# Designing a minibinder against a DUF695 domain

A tryptophan, the largest of the amino acids, sits on a strand in the binding site of our target, a DUF695 domain-containing protein from Burkholderiales. The site around it mixes hydrophobic patches, charged groups and strand backbone.

The target sequence is: MDETNTTDAARGIIGKTISDGVPIIWNFVNELPVEEVVNTHPWLVSIRWAYDAVLEESFPDKDTQAAIYRLDAGLEPLEQAQIGYRAYARTGKGLREWVFYAADREQFVGALNEALAGHEVYPIEIKFYNDPGWSDFRELLVDFGFAGEA

The starting binder, 75 residues long, is: GNPYFDISDDADVDELSDEEQEEAIKKRRREGGGDVEISELPAPIEWNPGLEDILRRLFDEEEVEYILDRIEHSR

Folding the sequences together gives this model.
Amino acid sequence: MDETNTTDAARGIIGKTISDGVPIIWNFVNELPVEEVVNTHPWLVSIRWAYDAVLEESFPDKDTQAAIYRLDAGLEPLEQAQIGYRAYARTGKGLREWVFYAADREQFVGALNEALAGHEVYPIEIKFYNDPGWSDFRELLVDFGFAGEA
Amino acid sequence: GNPYFDISDDADVDELSDEEQEEAIKKRRREGGGDVEISELPAPIEWNPGLEDILRRLFDEEEVEYILDRIEHSR
Repeated sequence: MDETNTTDAARGIIGKTISDGVPIIWNFVNELPVEEVVNTHPWLVSIRWAYDAVLEESFPDKDTQAAIYRLDAGLEPLEQAQIGYRAYARTGKGLREWVFYAADREQFVGALNEALAGHEVYPIEIKFYNDPGWSDFRELLVDFGFAGEA
Repeated sequence: GNPYFDISDDADVDELSDEEQEEAIKKRRREGGGDVEISELPAPIEWNPGLEDILRRLFDEEEVEYILDRIEHSR
């Protein structure tokens, strides 16, 4: 049995899709995390920032992009194993979205409030979905030609 | 609510069947998704003299500017 492709293949990816002729840029790791994380994080967390792209077609202007990066850095504390796993992010067509998988919704919200304490107000909307099978991230991996199975 | 962001109603999520949850998740991703055009670079990407040339073969000008800015802020 040849297992060389699983442990040597984990990489962060910058990918692209086209929606109605407009590019969307994705950033993700090209495999699922260890099974323990998958089995303990059933909540998909969608964090969305709708930006005005009328003038620019796809991507935010520089001031908005800088604010998005400040938020992106501020989300780092949520990547602790007992809180959440940062699965991927996308930007394009007037939308920036981060997707986490969380162990507990109230714990995630509490950690998010603590992590952003002292930050500016960001125009984000947060929504939880129950995805214990990680179907969303598995489908993303398959879409880009990676195995969506552990 | 929360002082810094808007959270959607959790009660609606809890009332959905497994099939309704899956459909909502698919709808969410499809709103910004689309046909995959395979243009992949491993991340983290370290800047080097040849990186920009590689990016310009795979991405258009606006995309390259976006990606290079991400590299700058990810260090």

That tryptophan is the target's Trp26, and the binder's Arg29 initially rests against it. The binder also reaches the target through its N-terminal loop and C-terminal helix. Each mutant is built on and compared with the template, the best design so far. All structures and outcomes here come from computational prediction, with no laboratory assay behind them.

## G32A/S39L

Per the model, binding moves downward after G32A/S39L. In the template, the binder's loop residue Gly32 only grazes the target's Ile24 and Arg90, and its strand residue Ser39 has no steady partner. Both edits add hydrophobic bulk, but the mutant cannot be placed reliably, so contacts offer no explanation.

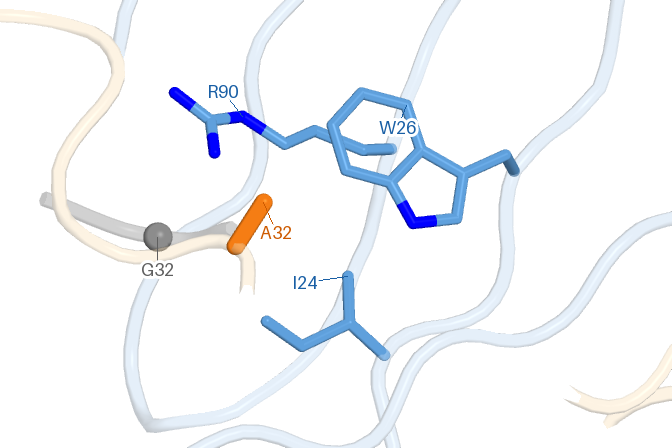
G32A, overlaid on the earlier pose, near target Ile24, Trp26 and Arg90; close-ups show old side chains gray, new ones orange and target residues blue. The close-ups each come from a single predicted structure, whose polar contacts are dashed; only those that persist from model to model count as bonds in the text.

## G32A/D35P/S39L

The model suggests that G32A/D35P/S39L leaves affinity far higher than before. The binder's Ala32 now hydrogen-bonds through its backbone to the target's Thr17 and touches Trp26. Where the binder's Asp35 made only glancing contacts, Pro35 nestles against the target's Thr17, Asp143 and Phe144. Binder Leu39 gains packing and backbone pairing with target Ile14, and binder Val36 pairs with target Lys16.

Only D35P separates this mutant from the previous one, so it makes the difference in this background. Proline plausibly stiffens the loop leading into the strand, while removing a negative charge near the target's Asp143. All three edits enter the template.

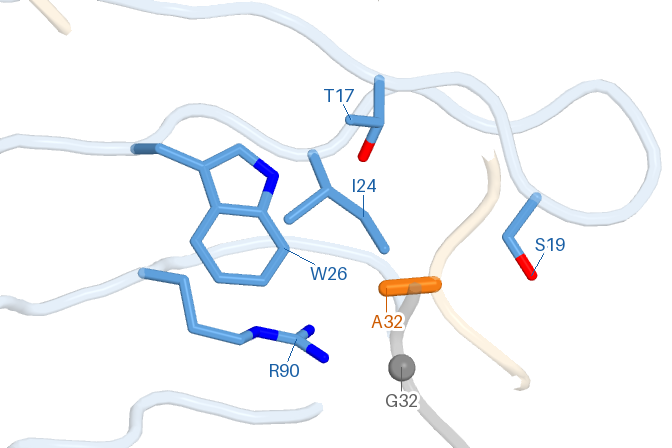
G32A with target Thr17, Ser19, Ile24, Trp26 and Arg90.

## A43V/E62R

Following A43V/E62R, the predicted complex is much less stable. The binder's loop residue Ala43 lay lightly against target residues 10 to 12, and its helical Glu62 sat near the target's like-charged Glu57. Reversing that charge looks sensible, but no dependable pose emerges and neither edit can be singled out. The template stays.

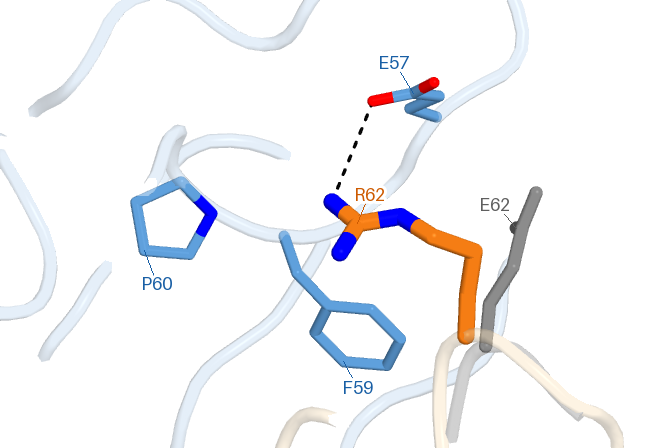
E62R with target Glu57, Phe59 and Pro60.

## A32G/E62R/H73R

Predicted binding drops sharply after A32G/E62R/H73R. The binder's Arg62 touches the target's Phe59 and hydrogen-bonds to the Pro60 backbone, while binder Arg73 meets target Tyr69 as histidine did. Gly32, however, loses the bond to target Thr17 and the packing on Trp26. A more flexible loop may be the cost, although E62R has now appeared in two losing mutants.

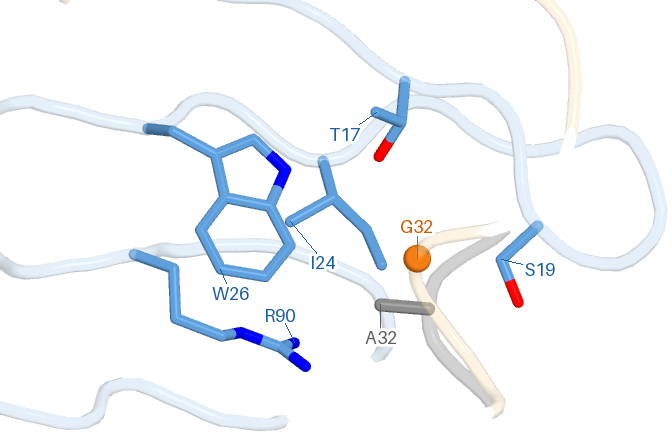
A32G with target Thr17, Ser19, Ile24, Trp26 and Arg90.

## E37S/P42A

The model suggests that E37S/P42A lowers affinity. The binder's Ser37 keeps glutamate's backbone pairing and packing with the target's Lys16, and Ala42, like proline, only brushes the target's Arg11 and Gly12. These contacts do not explain the decline. Losing a negative charge near the lysine, or the proline's rigidity, might contribute.

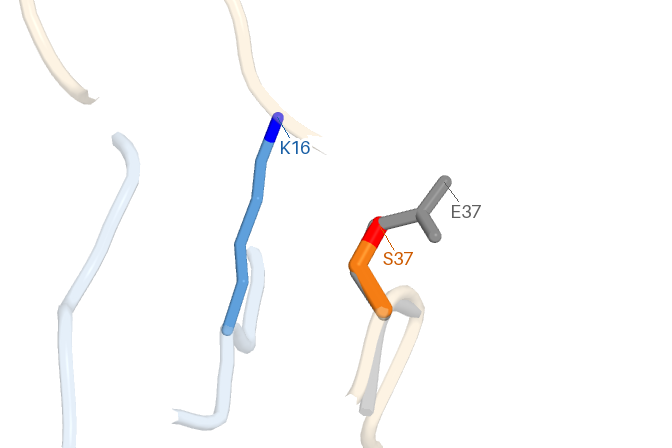
E37S with target Lys16.

## A32D/P42I

Following A32D/P42I, the modelled complex is far less stable. The binder's Asp32 keeps alanine's contacts, adding packing on the target's Ile24 and a salt bridge to Arg90. Ile42 barely reaches target Arg11. Elsewhere, the binder's Ile38, Ile45 and Phe59 lose their packing on the target's Phe146, Gly12 and Ile14, respectively. Replacing the proline just past the strand may loosen this region.

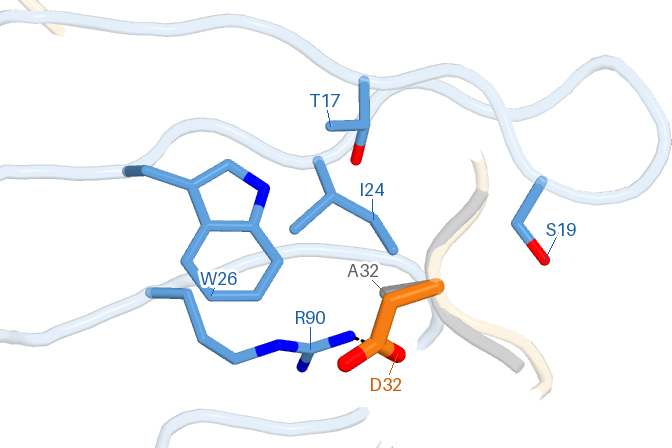
A32D with target Thr17, Ser19, Ile24, Trp26 and Arg90.

## A32D/L41N

Per the model, binding declines after A32D/L41N. The binder's Asn41 preserves leucine's backbone pairing with the target's Gly12, although asparagine generally favors strands less. This time Asp32 only packs on target Ile24, without alanine's links to Thr17 and Trp26, and binder Val36 also leaves Thr17. The same edit can make different contacts in different company.

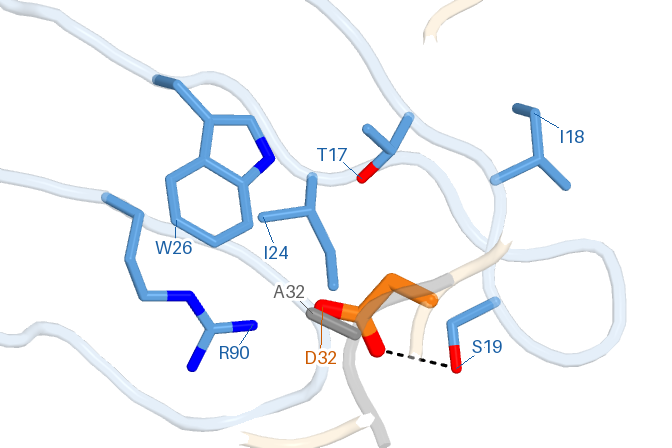
A32D with target Thr17, Ile18, Ser19, Ile24, Trp26 and Arg90.

## D10E/E40M

The model suggests that D10E/E40M leaves affinity lower than before. In the binder's N-terminal loop, Asp10 formed a salt bridge with the target's Lys127; the longer Glu10 lies against Phe128 instead. On the strand, Met40 keeps glutamate's packing on target Ile13 and Phe146 and adds Arg11. The extra packing may not repay the lost charge pair.

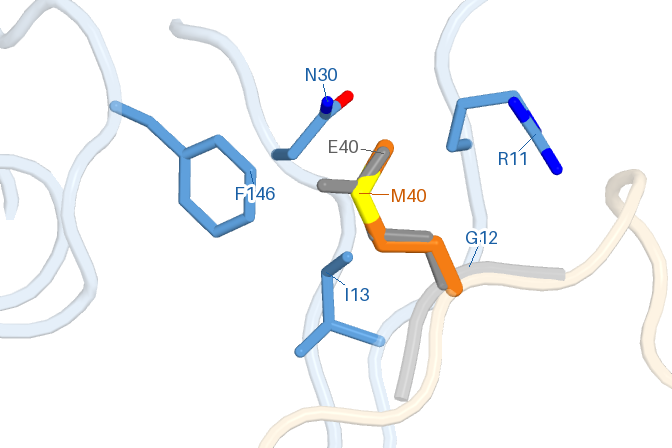
E40M with target Arg11, Gly12, Ile13, Asn30 and Phe146.

## F5N/E63M

Following F5N/E63M, the predicted complex is much less stable, and its arrangement is uncertain. The binder's Phe5 covered a largely hydrophobic target patch of Leu112, Asn113, Ile124 and Ile126. Its helical Glu63 formed a salt bridge with target Lys16 and packed on Pro23, Ile25 and Phe59. Asparagine lacks the ring and methionine the charge, so either could be responsible.

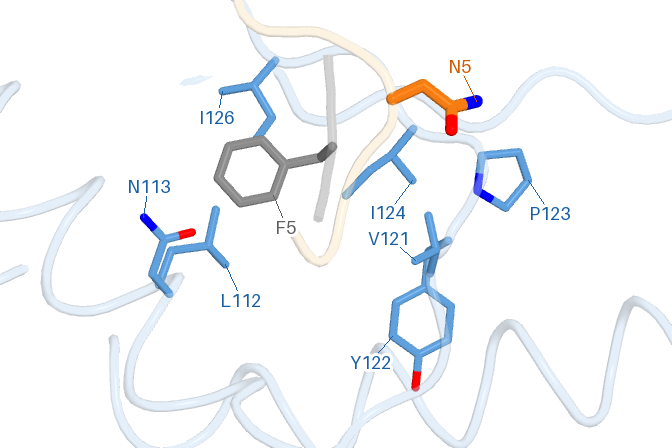
F5N with target Leu112, Asn113, Val121, Tyr122, Pro123, Ile124 and Ile126.

## G1S/A32D

Per the model, binding moves strongly upward after G1S/A32D. The binder's first residue has no lasting target contact as either glycine or serine. Asp32 retains the bond to target Thr17 and the packing on Trp26, and adds Ile24 and the Arg90 salt bridge. Binder Arg29 trades packing on target Glu139 for a hydrogen bond to the Asp136 backbone.

The new charge pair is the likeliest explanation, which would implicate P42I and L41N in the earlier losses with Asp32. Still, G1S is never tested separately. Both edits join the template.

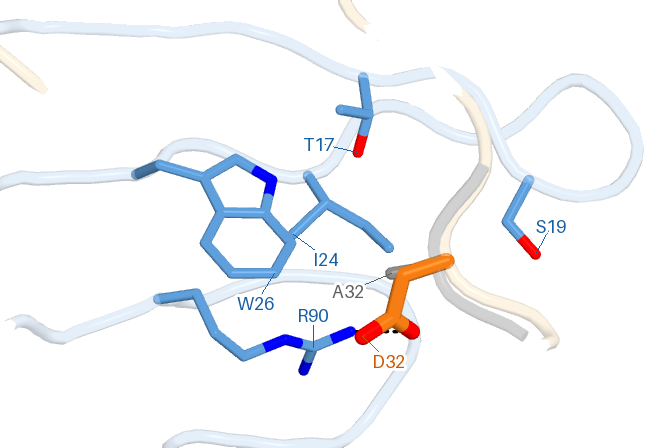
A32D with target Thr17, Ser19, Ile24, Trp26 and Arg90.

## Q21G/I67V

The model suggests that Q21G/I67V greatly reduces affinity. The binder's Gln21 packed on the target's Asn130 and hydrogen-bonded to its backbone; glycine does neither and tends to destabilize helices. In the C-terminal helix, the shorter Val67 keeps isoleucine's contact with target Ile14 but no longer reaches Ile25. The salt bridge from binder Asp14 to target Arg105 also disappears.

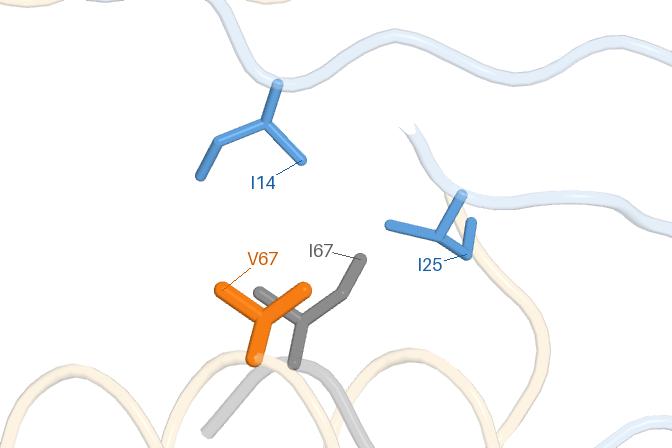
I67V with target Ile14 and Ile25.

## D32L/P35K

Following D32L/P35K, the computed complex is far less stable, with no trustworthy pose. Leucine cannot reproduce the salt bridge from the binder's Asp32 to the target's Arg90. Lysine could in principle pair with target Asp143, but it replaces the rigid ring that rested on Asp143 and Phe144. Either change may unsettle this binder loop.

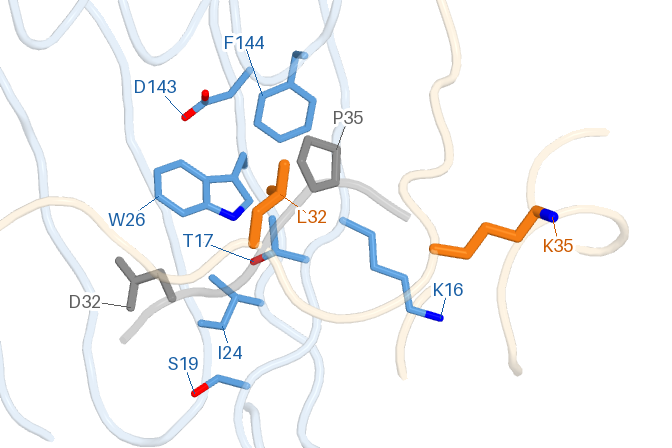
D32L/P35K, overlaid on the earlier pose, with target Lys16, Thr17, Ser19, Ile24, Trp26, Asp143 and Phe144.

## V13S/P42W

Predicted binding falls steeply after V13S/P42W. The binder's loop residue Val13 packed on the target's Tyr129 and Asn130, which the small, polar serine only skims. Trp42 engages more than proline did, reaching target Arg11, Ile13 and Phe146, but binder Ile38 loses Phe146. The tryptophan may simply displace an existing contact.

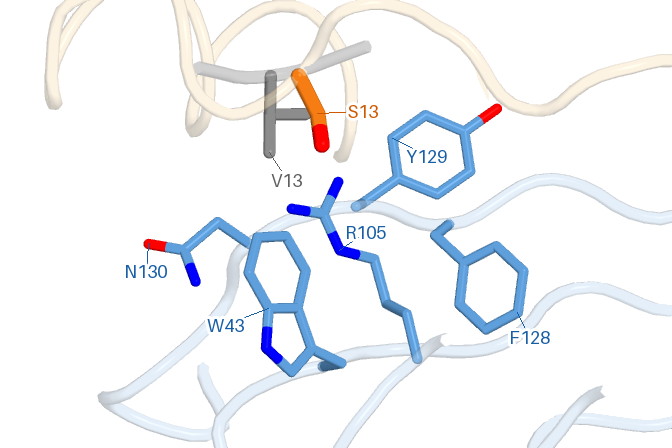
V13S with target Trp43, Arg105, Phe128, Tyr129 and Asn130.

## I25L/E31S/L39D

The model suggests that I25L/E31S/L39D leaves affinity much lower, and it finds no convincing pose. The binder's helical Ile25 lay against the target's Tyr129, Asp131 and Asp136, its Glu31 backbone bonded to target Ser19, and its Leu39 paired with target Ile14. Putting a charged, poor strand former beside that isoleucine seems the harshest change, though none is isolated.

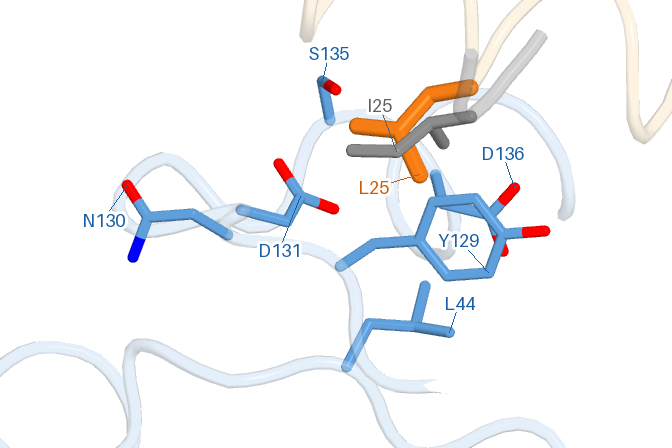
I25L with target Leu44, Tyr129, Asn130, Asp131, Ser135 and Asp136.

## E31K/Y66P/I67T

Following E31K/Y66P/I67T, the predicted complex is much less stable and cannot be positioned with confidence. The binder's Tyr66 packed on the target's Ile25, Phe59, Gln65 and Thr91, hydrogen-bonding to the last. Proline removes that aromatic ring and probably disrupts the helix. Threonine makes binder position 67 more polar beside target Ile14 and Ile25, and Lys31 reverses a charge where the binder's backbone met target Ser19.

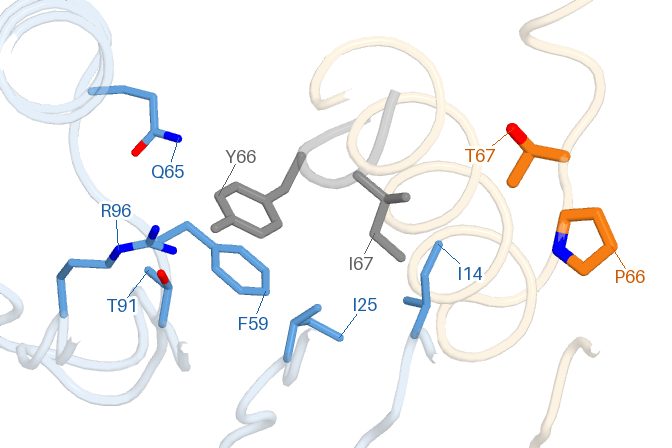
Y66P/I67T, overlaid on the earlier pose, with target Ile14, Ile25, Phe59, Gln65, Thr91 and Arg96.

## P35I/I45V

Per the model, binding moves far downward after P35I/I45V. The binder's Ile35 keeps proline's contacts with the target's Asp143 and Phe144 and adds Thr17, while the shorter loop residue Val45 keeps target Gly12 but loses Ile14. Binder Arg29 and Asp32 also slip off target Trp26 and Ile24, respectively. This fits the idea that proline's shape matters beyond its packing, although I45V could share the cost.

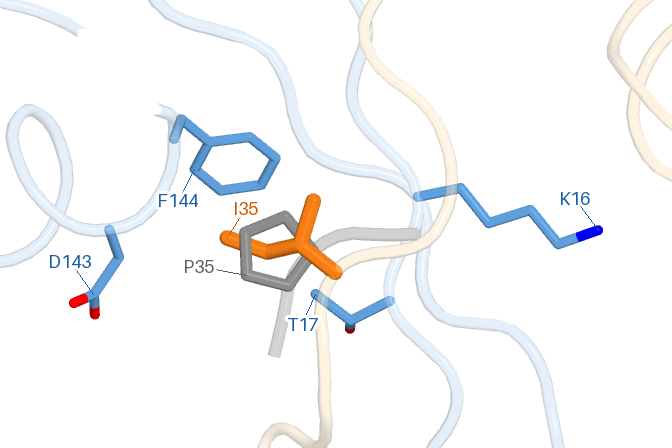
P35I with target Lys16, Thr17, Asp143 and Phe144.

## S8W/S74A

The model suggests that S8W/S74A leaves affinity lower than before. The binder's Ser8 paired its backbone with the target's Ile126 and touched Lys127. Trp8 hardly meets Ile126, and binder Asp6 loses its own backbone bond there, so the bulky ring may disturb the pairing. Near the binder's C-terminus, Ala74 gives up only a faint contact with target Asp72.

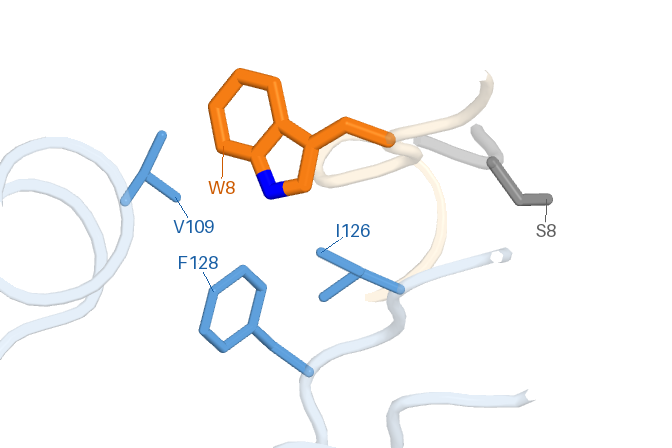
S8W, with the old binder overlaid on the new pose, beside target Val109, Ile126 and Phe128.

## S8N/A43S/E63W

Following S8N/A43S/E63W, the modelled complex is far less stable, with no reliable pose to inspect. The edits alter the binder's Ser8, paired with target Ile126, its Ala43, resting on target Arg11, and its Glu63. Tryptophan cannot supply Glu63's salt bridge to target Lys16 and may crowd the site, but the individual effects remain unresolved.

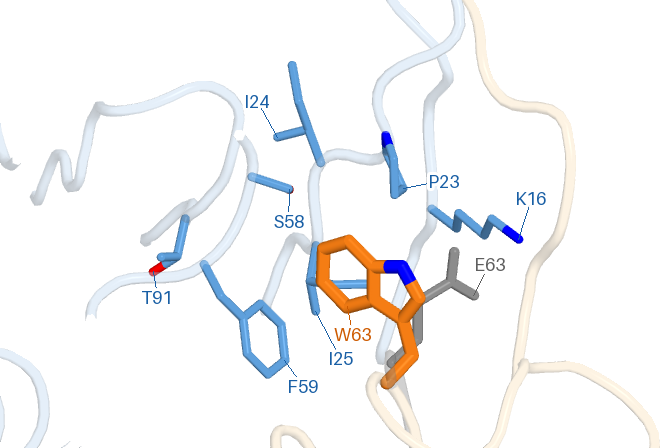
E63W with target Lys16, Pro23, Ile24, Ile25, Ser58, Phe59 and Thr91.

## The final design

The best design carries G1S/G32D/D35P/S39L. It is predicted to bind far better than the start, with a confidently modelled interface.

Its sequence is: SNPYFDISDDADVDELSDEEQEEAIKKRRREDGGPVEILELPAPIEWNPGLEDILRRLFDEEEVEYILDRIEHSR

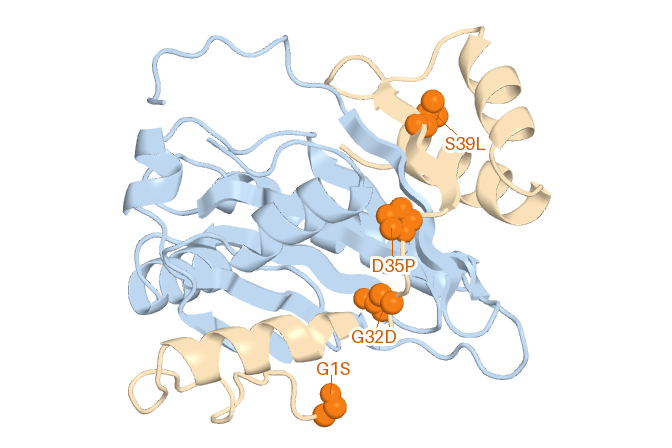
The whole final complex, with the target pale blue, the binder pale orange and side chains that differ from the start as orange spheres.

## What the target wants

The predictions favor a binder strand, at positions 36 to 41, that pairs with the target's backbone from Gly12 to Lys16 and offers a hydrophobic Leu39 to target Ile14. Leading into it, they favor a rigid Pro35 against target Phe144 and an acidic Asp32 beside target Trp26 and Arg90. Proline 35 has the most direct support, since most other effects are inferred from combined edits.

The binder's N-terminal loop appears to need an aromatic Phe5 on the patch around target Leu112, a small Ser8 for backbone pairing with target Ile126, and a hydrophobic Val13 on target Tyr129. In its first helix, Gln21 and Ile25 meet the same region, while Arg28 and Arg29, never edited, form salt bridges with the target's Glu97, Asp136 and Asp143. Its last helix supplies an acidic Glu63 for target Lys16, and an aromatic Tyr66 and hydrophobic Ile67 for target Ile25.

The predictions discourage shrinking these hydrophobic residues, giving up salt bridges, replacing the binder's Pro35 or Pro42, and putting glycine or proline into its helices. Added contacts alone are a poor guide, as several mutants gain them and are still predicted to bind less well.